Interviewer: The starting design is a nanobody against the catalytic subunit of bacterial molybdopterin synthase.

The target sequence is: MDITKTIAQLKQEPGFAENVGMLLAHNGVVRGWSRGDGKPVSAVTVKVDHDKIEALRQEYEQKPGIFRVLIEACEGTLKPGDDLLFIIVAGALREDVKPVLAEVLDRVKDEAVTKSEAKLA

The starting binder is: QVQLVESGGGLVQPGGSLRLSCAASGRNVHNLTINWVRQPPGKGLEWVSGIKGDGSIILYADSVEGRFTIIRDNDKKMVYLQMTSLKTEDTAVYYCARTGFWPNDLKYEGQGTQVTVSS

Folding the sequences together gives this model.
């Protein structure tokens, strides 16, 4: 996802100006070391449940004050610095948007994405 | 998986009225933002109207605002498009669609329902 371009396109959707006071974006990236043991990481293999991603996107898009939810999880073998995950939440008020981004992020990581880290030999 | 099936099209005269129906089936239908889109003869798709799952956001294209009303009944899993003051320019195949994961992306799989407005 190109976040800047995607936000520009989202601003063109009918009803955006009337219903959106905040966009919040999350961009997860591959870190060069493992959270578990701190050791260097050479690659991350990511599996994505795309049906679950779409179900979560739909569920959170219907939350009070929310106009749109966009979710892209990156699948495959990724290197440090590569993008893992994009989430954009657009809604009326920060009180609507902040909790929704936080919750959907946790749900996506817990339910829709499986990661395995490769270490340097 | 959600399926959306359109019905209620027909032949009407200018100034007439018609109500289209969108029957939704599958799990969590109430989580869908549902749209009407149309394809006039020989032209591309045109967005008409949209309604959020709880009905809290309702939107219309400028060309239909004031003439068309989108209505949602989650208990019956139905979305309707009440059309009034129909014009020849409203002639199209009408589709019921859900939002996709990209901006301005609409997903529809039904055959649509033909609306023809002519004298």
């Amino acid at each position: 996802m190109d976040i800047t371009k995607t936000i520009a396109q989202l601003k063109q959707e009918p009803g955006f100006a009337e219903n959106v006071g905040m966009l919040l974006a999350h961009n997860g990236v591959v870190r060069g070391w493992s959270r578990g043991d701190g050791k260097p990481v050479s690659a991350v293999t990511v599996k994505v449940d795309h049906d679950k991603i779409e179900a979560l996107r739909q569920e959170y898009e219907q939350k009070p004050g929310i106009f749109r939810v966009l979710i892209e999880a990156c699948e495959g073998t990724l290197k440090p610095g590569d993008d893992l995950l994009f989430i954009i939440v657009a809604g009326a008020l920060r009180e609507d948007v902040k909790p929704v981004l936080a919750e959907v992020l946790d749900r996506v990581k817990d339910e829709a994405v499986t990661k395995s880290e490769a270490k340097l030999a | 998986q959600v399926q959306l099936v359109e019905s209620g099209g027909g032949l009407v005269q200018p100034g007439g009225s018609l109500r289209l129906s969108c029957a939704a089936s599958g799990r969590n239908v109430h989580n869908l933002t549902i749209n009407w889109v149309r394809q006039p003869p020989g032209k591309g798709l045109e967005w008409v109207s949209g309604i959020k799952g709880d009905g809290s956001i309702i939107l219309y294209a400028d060309s239909v605002e004031g003439r068309f009303t989108i209505i949602r009944d989650n208990d019956k899993k139905m979305v309707y498009l009440q059309m009034t003051s129909l014009k020849t320019e409203d002639t199209a195949v009408y589709y019921c669609a859900r939002t996709g994961f990209w901006p301005n992306d609409l997903k529809y799989e039904g055959q649509g329902t033909q609306v023809t407005v002519s004298s």

How does it sit?

Designer: All structures and outcomes here are computed, with no binding measurements behind them. Numbering is sequential along each chain rather than by an antibody scheme. Binder residues 31 to 33, Lys52 and Gly53 meet the target helix carrying Gln58 and Gln62. The binder's long loop, Arg98 to Asn104, reaches from that helix across the target strand around Arg68 to the helix carrying Gln9. Each mutant is made from the reference, the best design so far, and compared with it.

Interviewer: Might the Leu32Tyr/Lys52Arg mutant be expected to bind more poorly?

Designer: Yes, poorer binding is expected. In the reference, Leu32 rests against target Gln58, and Lys52 hydrogen-bonds to the backbone of target Lys63 and Ile66. The mutant cannot be placed reliably. Its larger side chains may fit badly, but neither can be blamed alone.

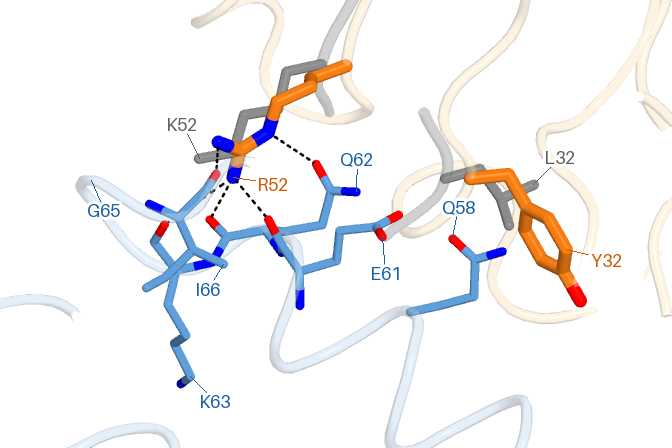
Leu32Tyr/Lys52Arg near target Gln58, Gln62 and Ile66, with old side chains gray, new ones orange and target residues blue. Dashes in these pictures mark polar contacts in a single prediction; the text goes by what most predictions agree on, which may be fewer bonds.

Interviewer: Does Asn104Trp bind more tightly or more loosely than the reference?

Designer: More loosely, by prediction. Asn104 hydrogen-bonds to the backbone of target Gln9, while its own backbone bonds to target Glu13. No dependable arrangement emerges with tryptophan, whose bulky ring probably cannot stand in for a small amide.

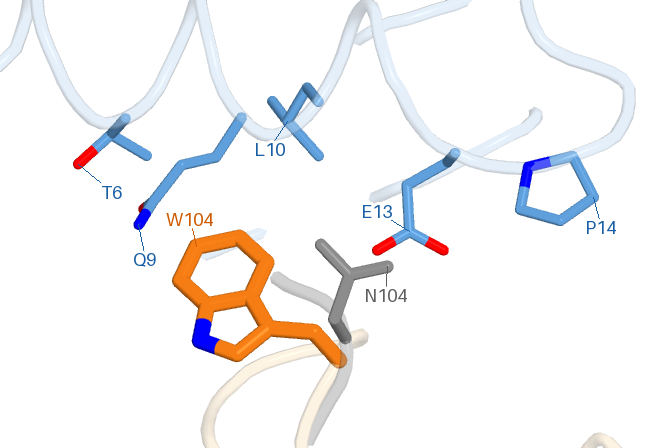
Asn104Trp beside target Gln9 and Glu13.

Interviewer: If Lys52Asn/Trp102Leu went into the binder, would the complex be more or less stable?

Designer: Far less stable, as modelled. Asparagine may be too short to reach the target backbone as Lys52 does, and leucine lacks the broad ring of Trp102, which lies against target Met1. Both are inferences, since the mutant's position is uncertain.

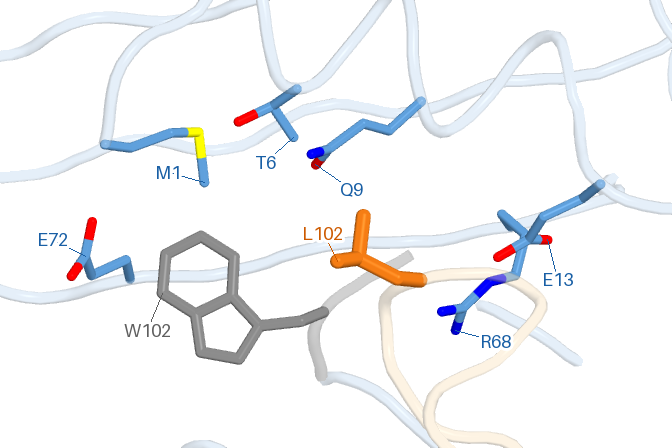
Trp102Leu near target Met1, Arg68 and Glu72, with the mutant laid onto the reference pose.

Interviewer: What happens to binding with Leu59Ile/Thr99Lys?

Designer: It likely stays put. Isoleucine covers target Pro14 and Gly15 as leucine does. Position 99 trades a backbone hydrogen bond to target Arg57 for a salt bridge with target Glu13, but the lysine also lies against the target's positive Arg68. Attraction and repulsion may cancel, and the start remains the reference.

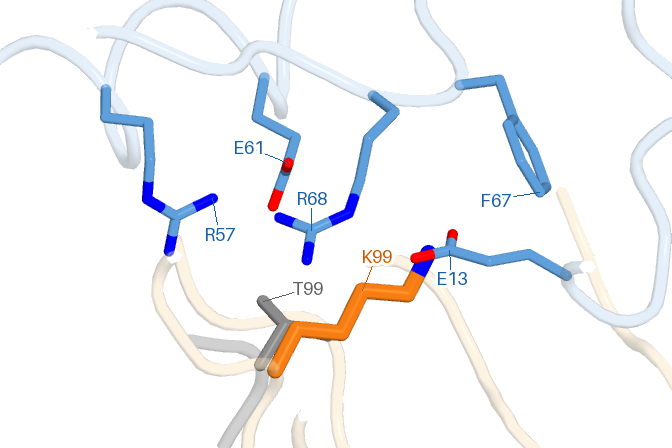
Thr99Lys among target Glu13, Arg57 and Arg68.

Interviewer: Were the binder to carry Lys52Ile/Ile57Val, how would it fare?

Designer: Likely far worse than the reference. Isoleucine has no amino group to bond with the target backbone, and valine shortens a side chain that touches target Asn19 and Phe67. Either could matter, and there is no trustworthy model of the new contacts.

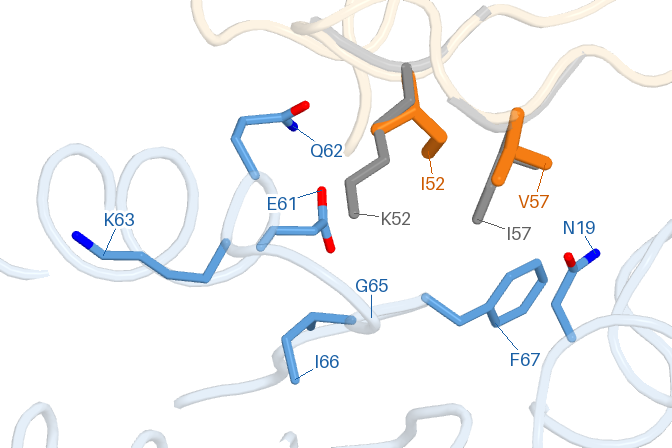
Lys52Ile/Ile57Val laid onto the reference pose, near target Asn19, Ile66 and Phe67.

Interviewer: Should Asn31Lys/Leu32Tyr bind worse than the reference?

Designer: Yes, it is predicted to bind worse. Asn31 sits against target Gln58 and Glu59, with Leu32 also on Gln58. Lysine near a glutamate sounds attractive, but the mutant finds no convincing placement. This helix face may prefer the more compact pair.

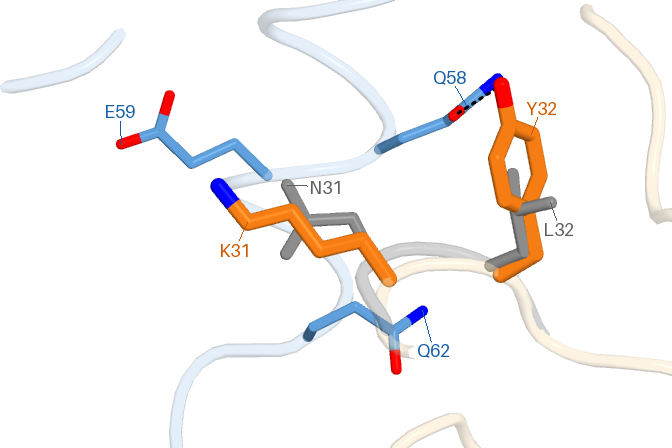
Asn31Lys/Leu32Tyr facing target Gln58, Glu59 and Gln62.

Interviewer: Might Gly53Ala/Asp54Tyr be expected to bind more poorly?

Designer: No, it is expected to bind better. Ala53 keeps the backbone hydrogen bond to target Gln62 and adds packing there, while Tyr54 leans on the same glutamine, which Asp54 only grazes. Binder Asn28 gains a hydrogen bond to target Gln58, and Lys52 now bonds to the backbone of target Glu61, Ile66 and Phe67. A snugger fit around Gln62 may explain the gain. Both mutations carry forward in the new reference.

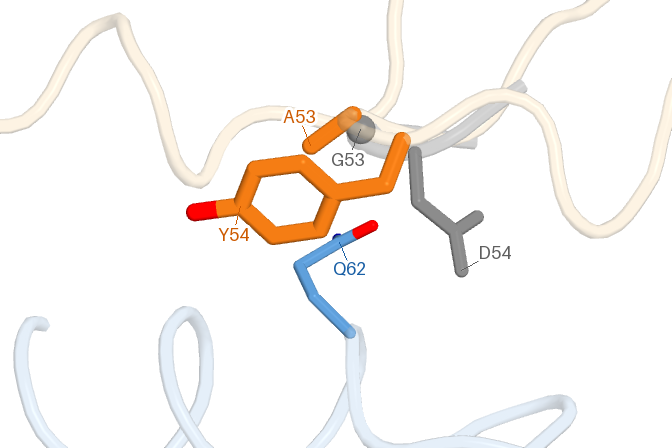
Gly53Ala/Asp54Tyr beside target Gln62.

Interviewer: Does Arg98Lys/Trp102Phe bind more tightly or more loosely than this reference?

Designer: More loosely, the prediction says. Arg98 forms a salt bridge with target Glu54, whereas lysine finds no lasting partner. Phe102 keeps the backbone bond to target Arg68 but loses tryptophan's contact with target Met1 and Glu72. Both mutations preserve chemical class yet seem to sacrifice reach.

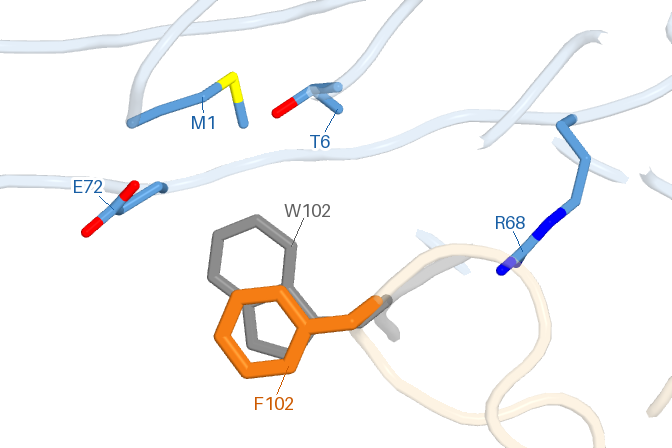
Trp102Phe near target Met1, Arg68 and Glu72.

Interviewer: If Lys52Trp went in, would the complex be more or less stable?

Designer: Much less stable, as computed, and this time a single mutation is responsible. Lysine's slender chain brings an amino group to three target backbone carbonyls. A rigid indole probably cannot match that, though the mutant's own contacts are unresolved.

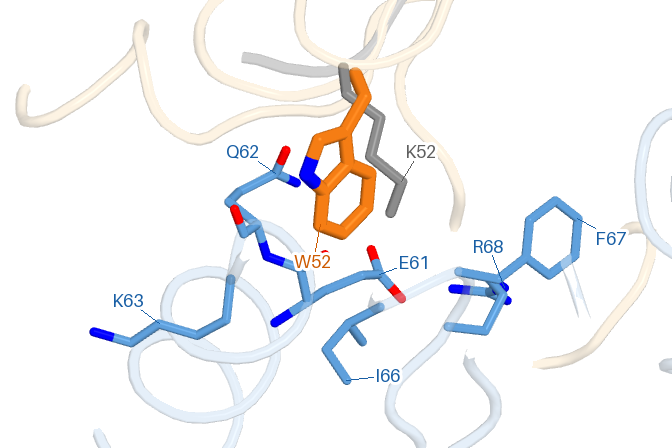
Lys52Trp laid onto the reference pose, near target Glu61, Ile66 and Phe67.

Interviewer: What happens to binding with Asn31Lys/Ala53Asn?

Designer: It is predicted to fall sharply. Both positions keep their backbone bonds to target Gln62, but Lys31 no longer rests on target Gln58 and Glu59. Binder Asn28 also loses its bond to Gln58, and binder Tyr54 its packing on Gln62. The larger side chains seem to unsettle their neighbours along the helix.

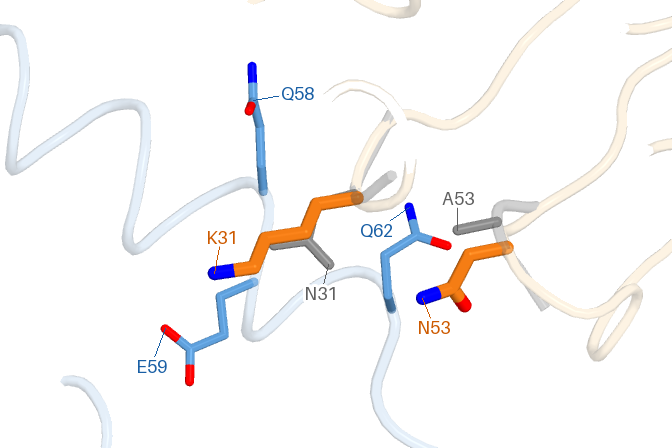
Asn31Lys/Ala53Asn alongside target Gln58, Glu59 and Gln62.

Interviewer: Were the binder to carry Trp102Leu/Asn104Ser, how would it fare?

Designer: Likely much worse than the reference. It gives up the ring that touches target Met1 and Glu72, along with the amide that bonds to target Gln9. The smaller replacements may leave the loop poorly anchored, but where they settle is unclear.

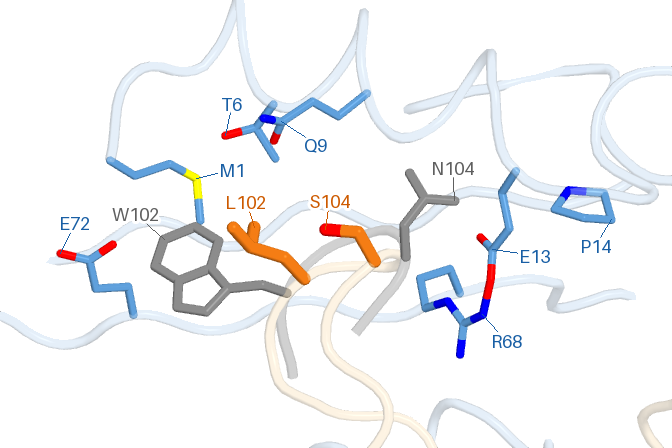
Trp102Leu/Asn104Ser near target Met1, Gln9, Glu13 and Glu72.

Interviewer: Should Ile57Thr bind worse than the reference?

Designer: Yes, weaker binding is predicted. Binder Ile57 nestles against target Asn19 and Phe67, while threonine only brushes Asn19. A smaller, more polar side chain presumably covers the phenylalanine less well.

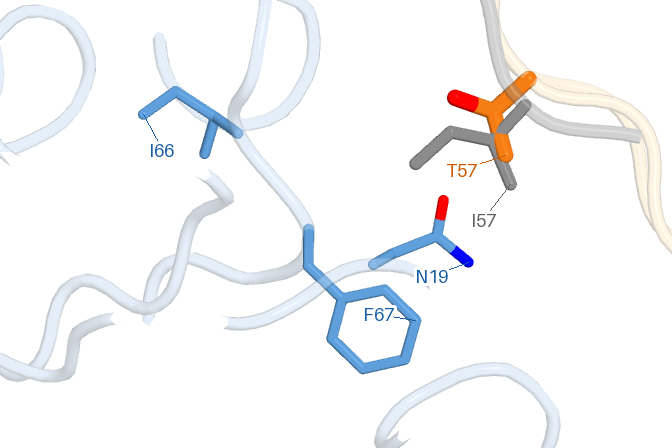
Ile57Thr beside target Asn19 and Phe67.

Interviewer: Might Tyr54Gln/Phe101His be expected to bind more poorly?

Designer: No, better binding is expected. Phe101 lies against target Arg57, Leu70, Ile71 and Glu72, with a backbone bond to Arg68. Of those contacts histidine keeps the Arg57 packing, and it adds hydrogen bonds to target Glu54 and the Ile71 backbone. Binder Gln54 hardly reaches target Gln62. A polar residue may suit the charged surroundings of position 101, though the two mutations cannot be separated. This mutant becomes the reference.

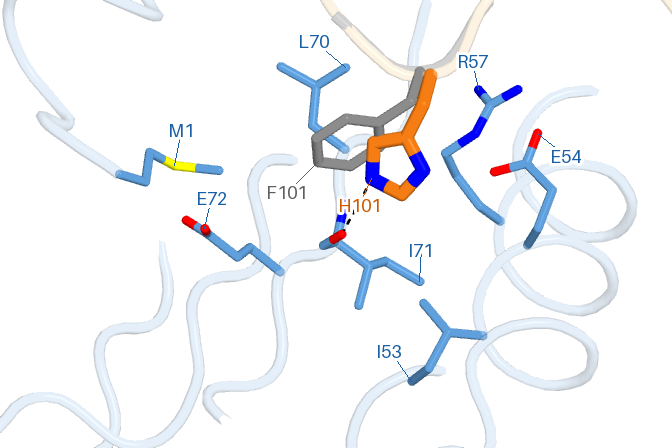
Phe101His among target Glu54, Arg57, Leu70 and Ile71.

Interviewer: Does Asn31Gln bind more tightly or more loosely?

Designer: More loosely, as modelled. Glutamine retains contact with target Glu59 and the backbone bond to target Gln62, but slips off target Gln58, which also loses its bond from binder Asn28. The amide is unchanged, so one extra methylene appears to be too much.

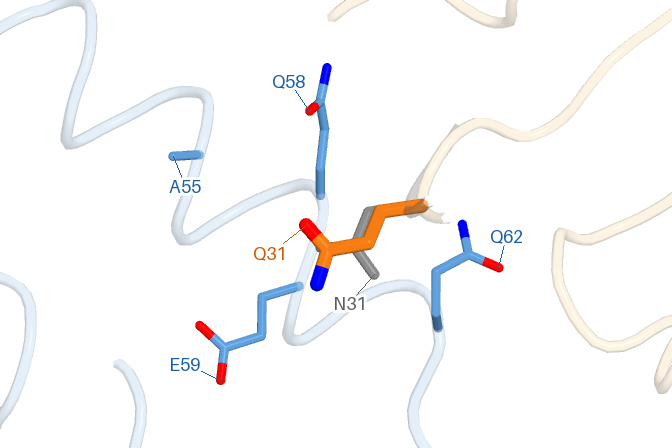
Asn31Gln facing target Gln58, Glu59 and Gln62.

Interviewer: If His101Leu/Trp102Leu went in, would the complex be more or less stable?

Designer: Far less stable, by prediction. Leu101 cannot make histidine's hydrogen bonds and scarcely meets the target. Leu102 keeps its backbone bond to target Arg68 but leaves target Met1 and Glu72. Binder Arg98 gains a salt bridge to target Glu54, and binder Thr99 bonds to target Arg57, apparently without making up the loss.

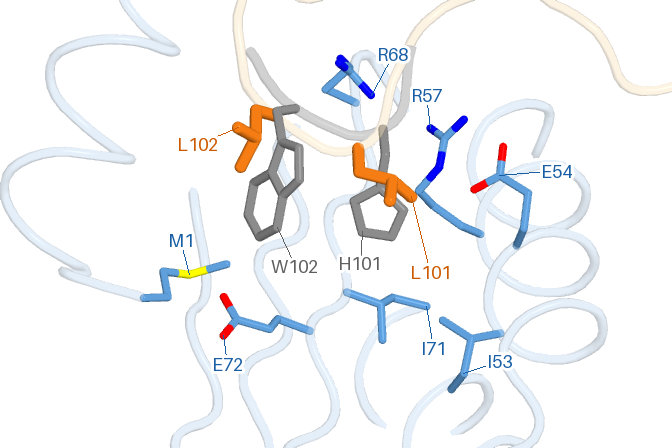
His101Leu/Trp102Leu near target Met1, Glu54, Arg57 and Glu72.

Interviewer: What happens to binding with Asn28Ser/Thr99Tyr?

Designer: It is expected to go down. The shorter serine loses the hydrogen bond to target Gln58. Tyr99 gains a backbone bond to target Arg57 and packing on target Arg68, both of which threonine only skims in this reference. However, binder Gly100 loses its bond to Arg68, and binder Ile57 and His101 come away from target Phe67 and Arg57 respectively. The large ring may make its contacts at its neighbours' expense.

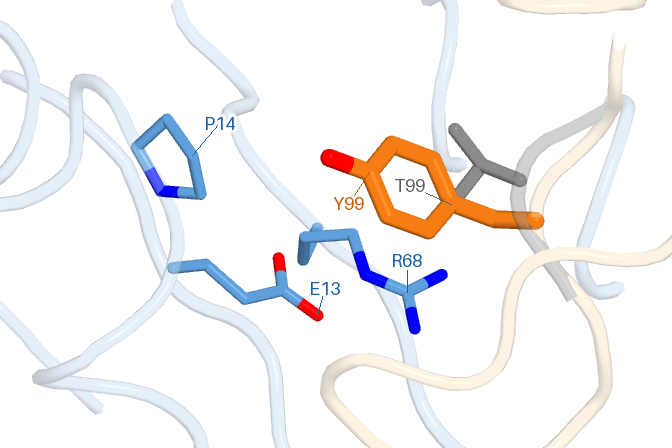
Thr99Tyr near target Glu13, Pro14 and Arg68.

Interviewer: Were the binder to carry His101Gln, how would it fare?

Designer: Likely better than the reference, so it carries forward. Glutamine stays against target Arg57 but lacks histidine's bonds to target Glu54 and Ile71. Meanwhile binder Arg98 gains the salt bridge with Glu54, and binder Thr99 a backbone bond to Arg57. A flexible polar side chain may help the loop settle. Those gains also appear with His101Leu/Trp102Leu, though, so contacts explain this only partly.

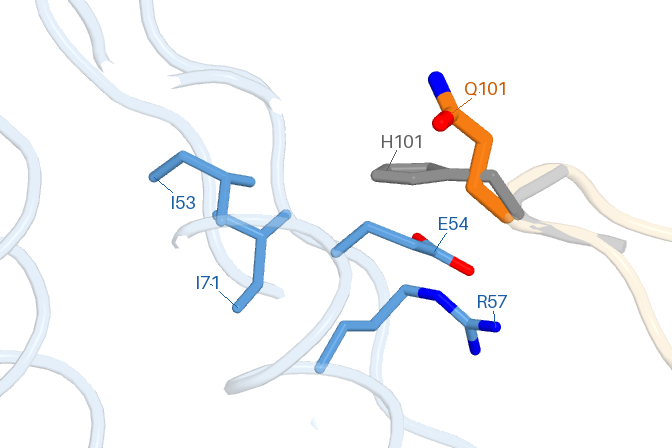
His101Gln among target Glu54, Arg57 and Ile71.

Interviewer: Which design ranks highest overall?

Designer: The one carrying Gly53Ala/Asp54Gln/Phe101Gln, which is predicted to bind far better than the start and has a confidently modelled interface.

Its sequence is: QVQLVESGGGLVQPGGSLRLSCAASGRNVHNLTINWVRQPPGKGLEWVSGIKAQGSIILYADSVEGRFTIIRDNDKKMVYLQMTSLKTEDTAVYYCARTGQWPNDLKYEGQGTQVTVSS

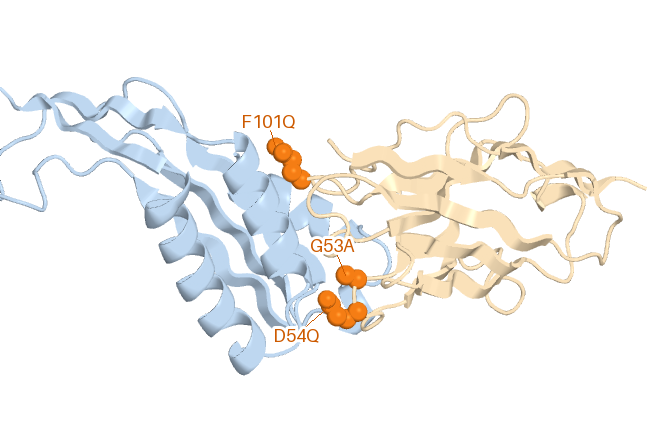
The whole final complex, with the target pale blue, the binder pale orange and the side chains that differ from the start as orange spheres.

Interviewer: What does this target want from a binder?

Designer: Along the target's Gln58 and Gln62 helix, the predictions favor a close fit from binder Asn28, Asn31, Leu32, Thr33 and Ala53, with Lys52 bonding to the backbone at the helix end. They favor hydrophobic Ile57 against target Phe67. Binder position 54 needs no firm contact in the best design.

In the long loop, they favor Arg98 reaching target Glu54, polar Gln101 against target Arg57, the broad ring of Trp102 on target Glu72 and the small amide of Asn104 at target Gln9. The backbones of binder Gly100 and Trp102 hold target Arg68, while binder Pro103, never varied, sits against target Leu10 and Leu70.

The clearest things to avoid in the binder are tryptophan at 52 or 104, a longer side chain at 31 and a small polar one at 57. Every mutant that shrinks Trp102 or puts tyrosine at 32 also ranks lower, although that evidence comes only from paired mutations.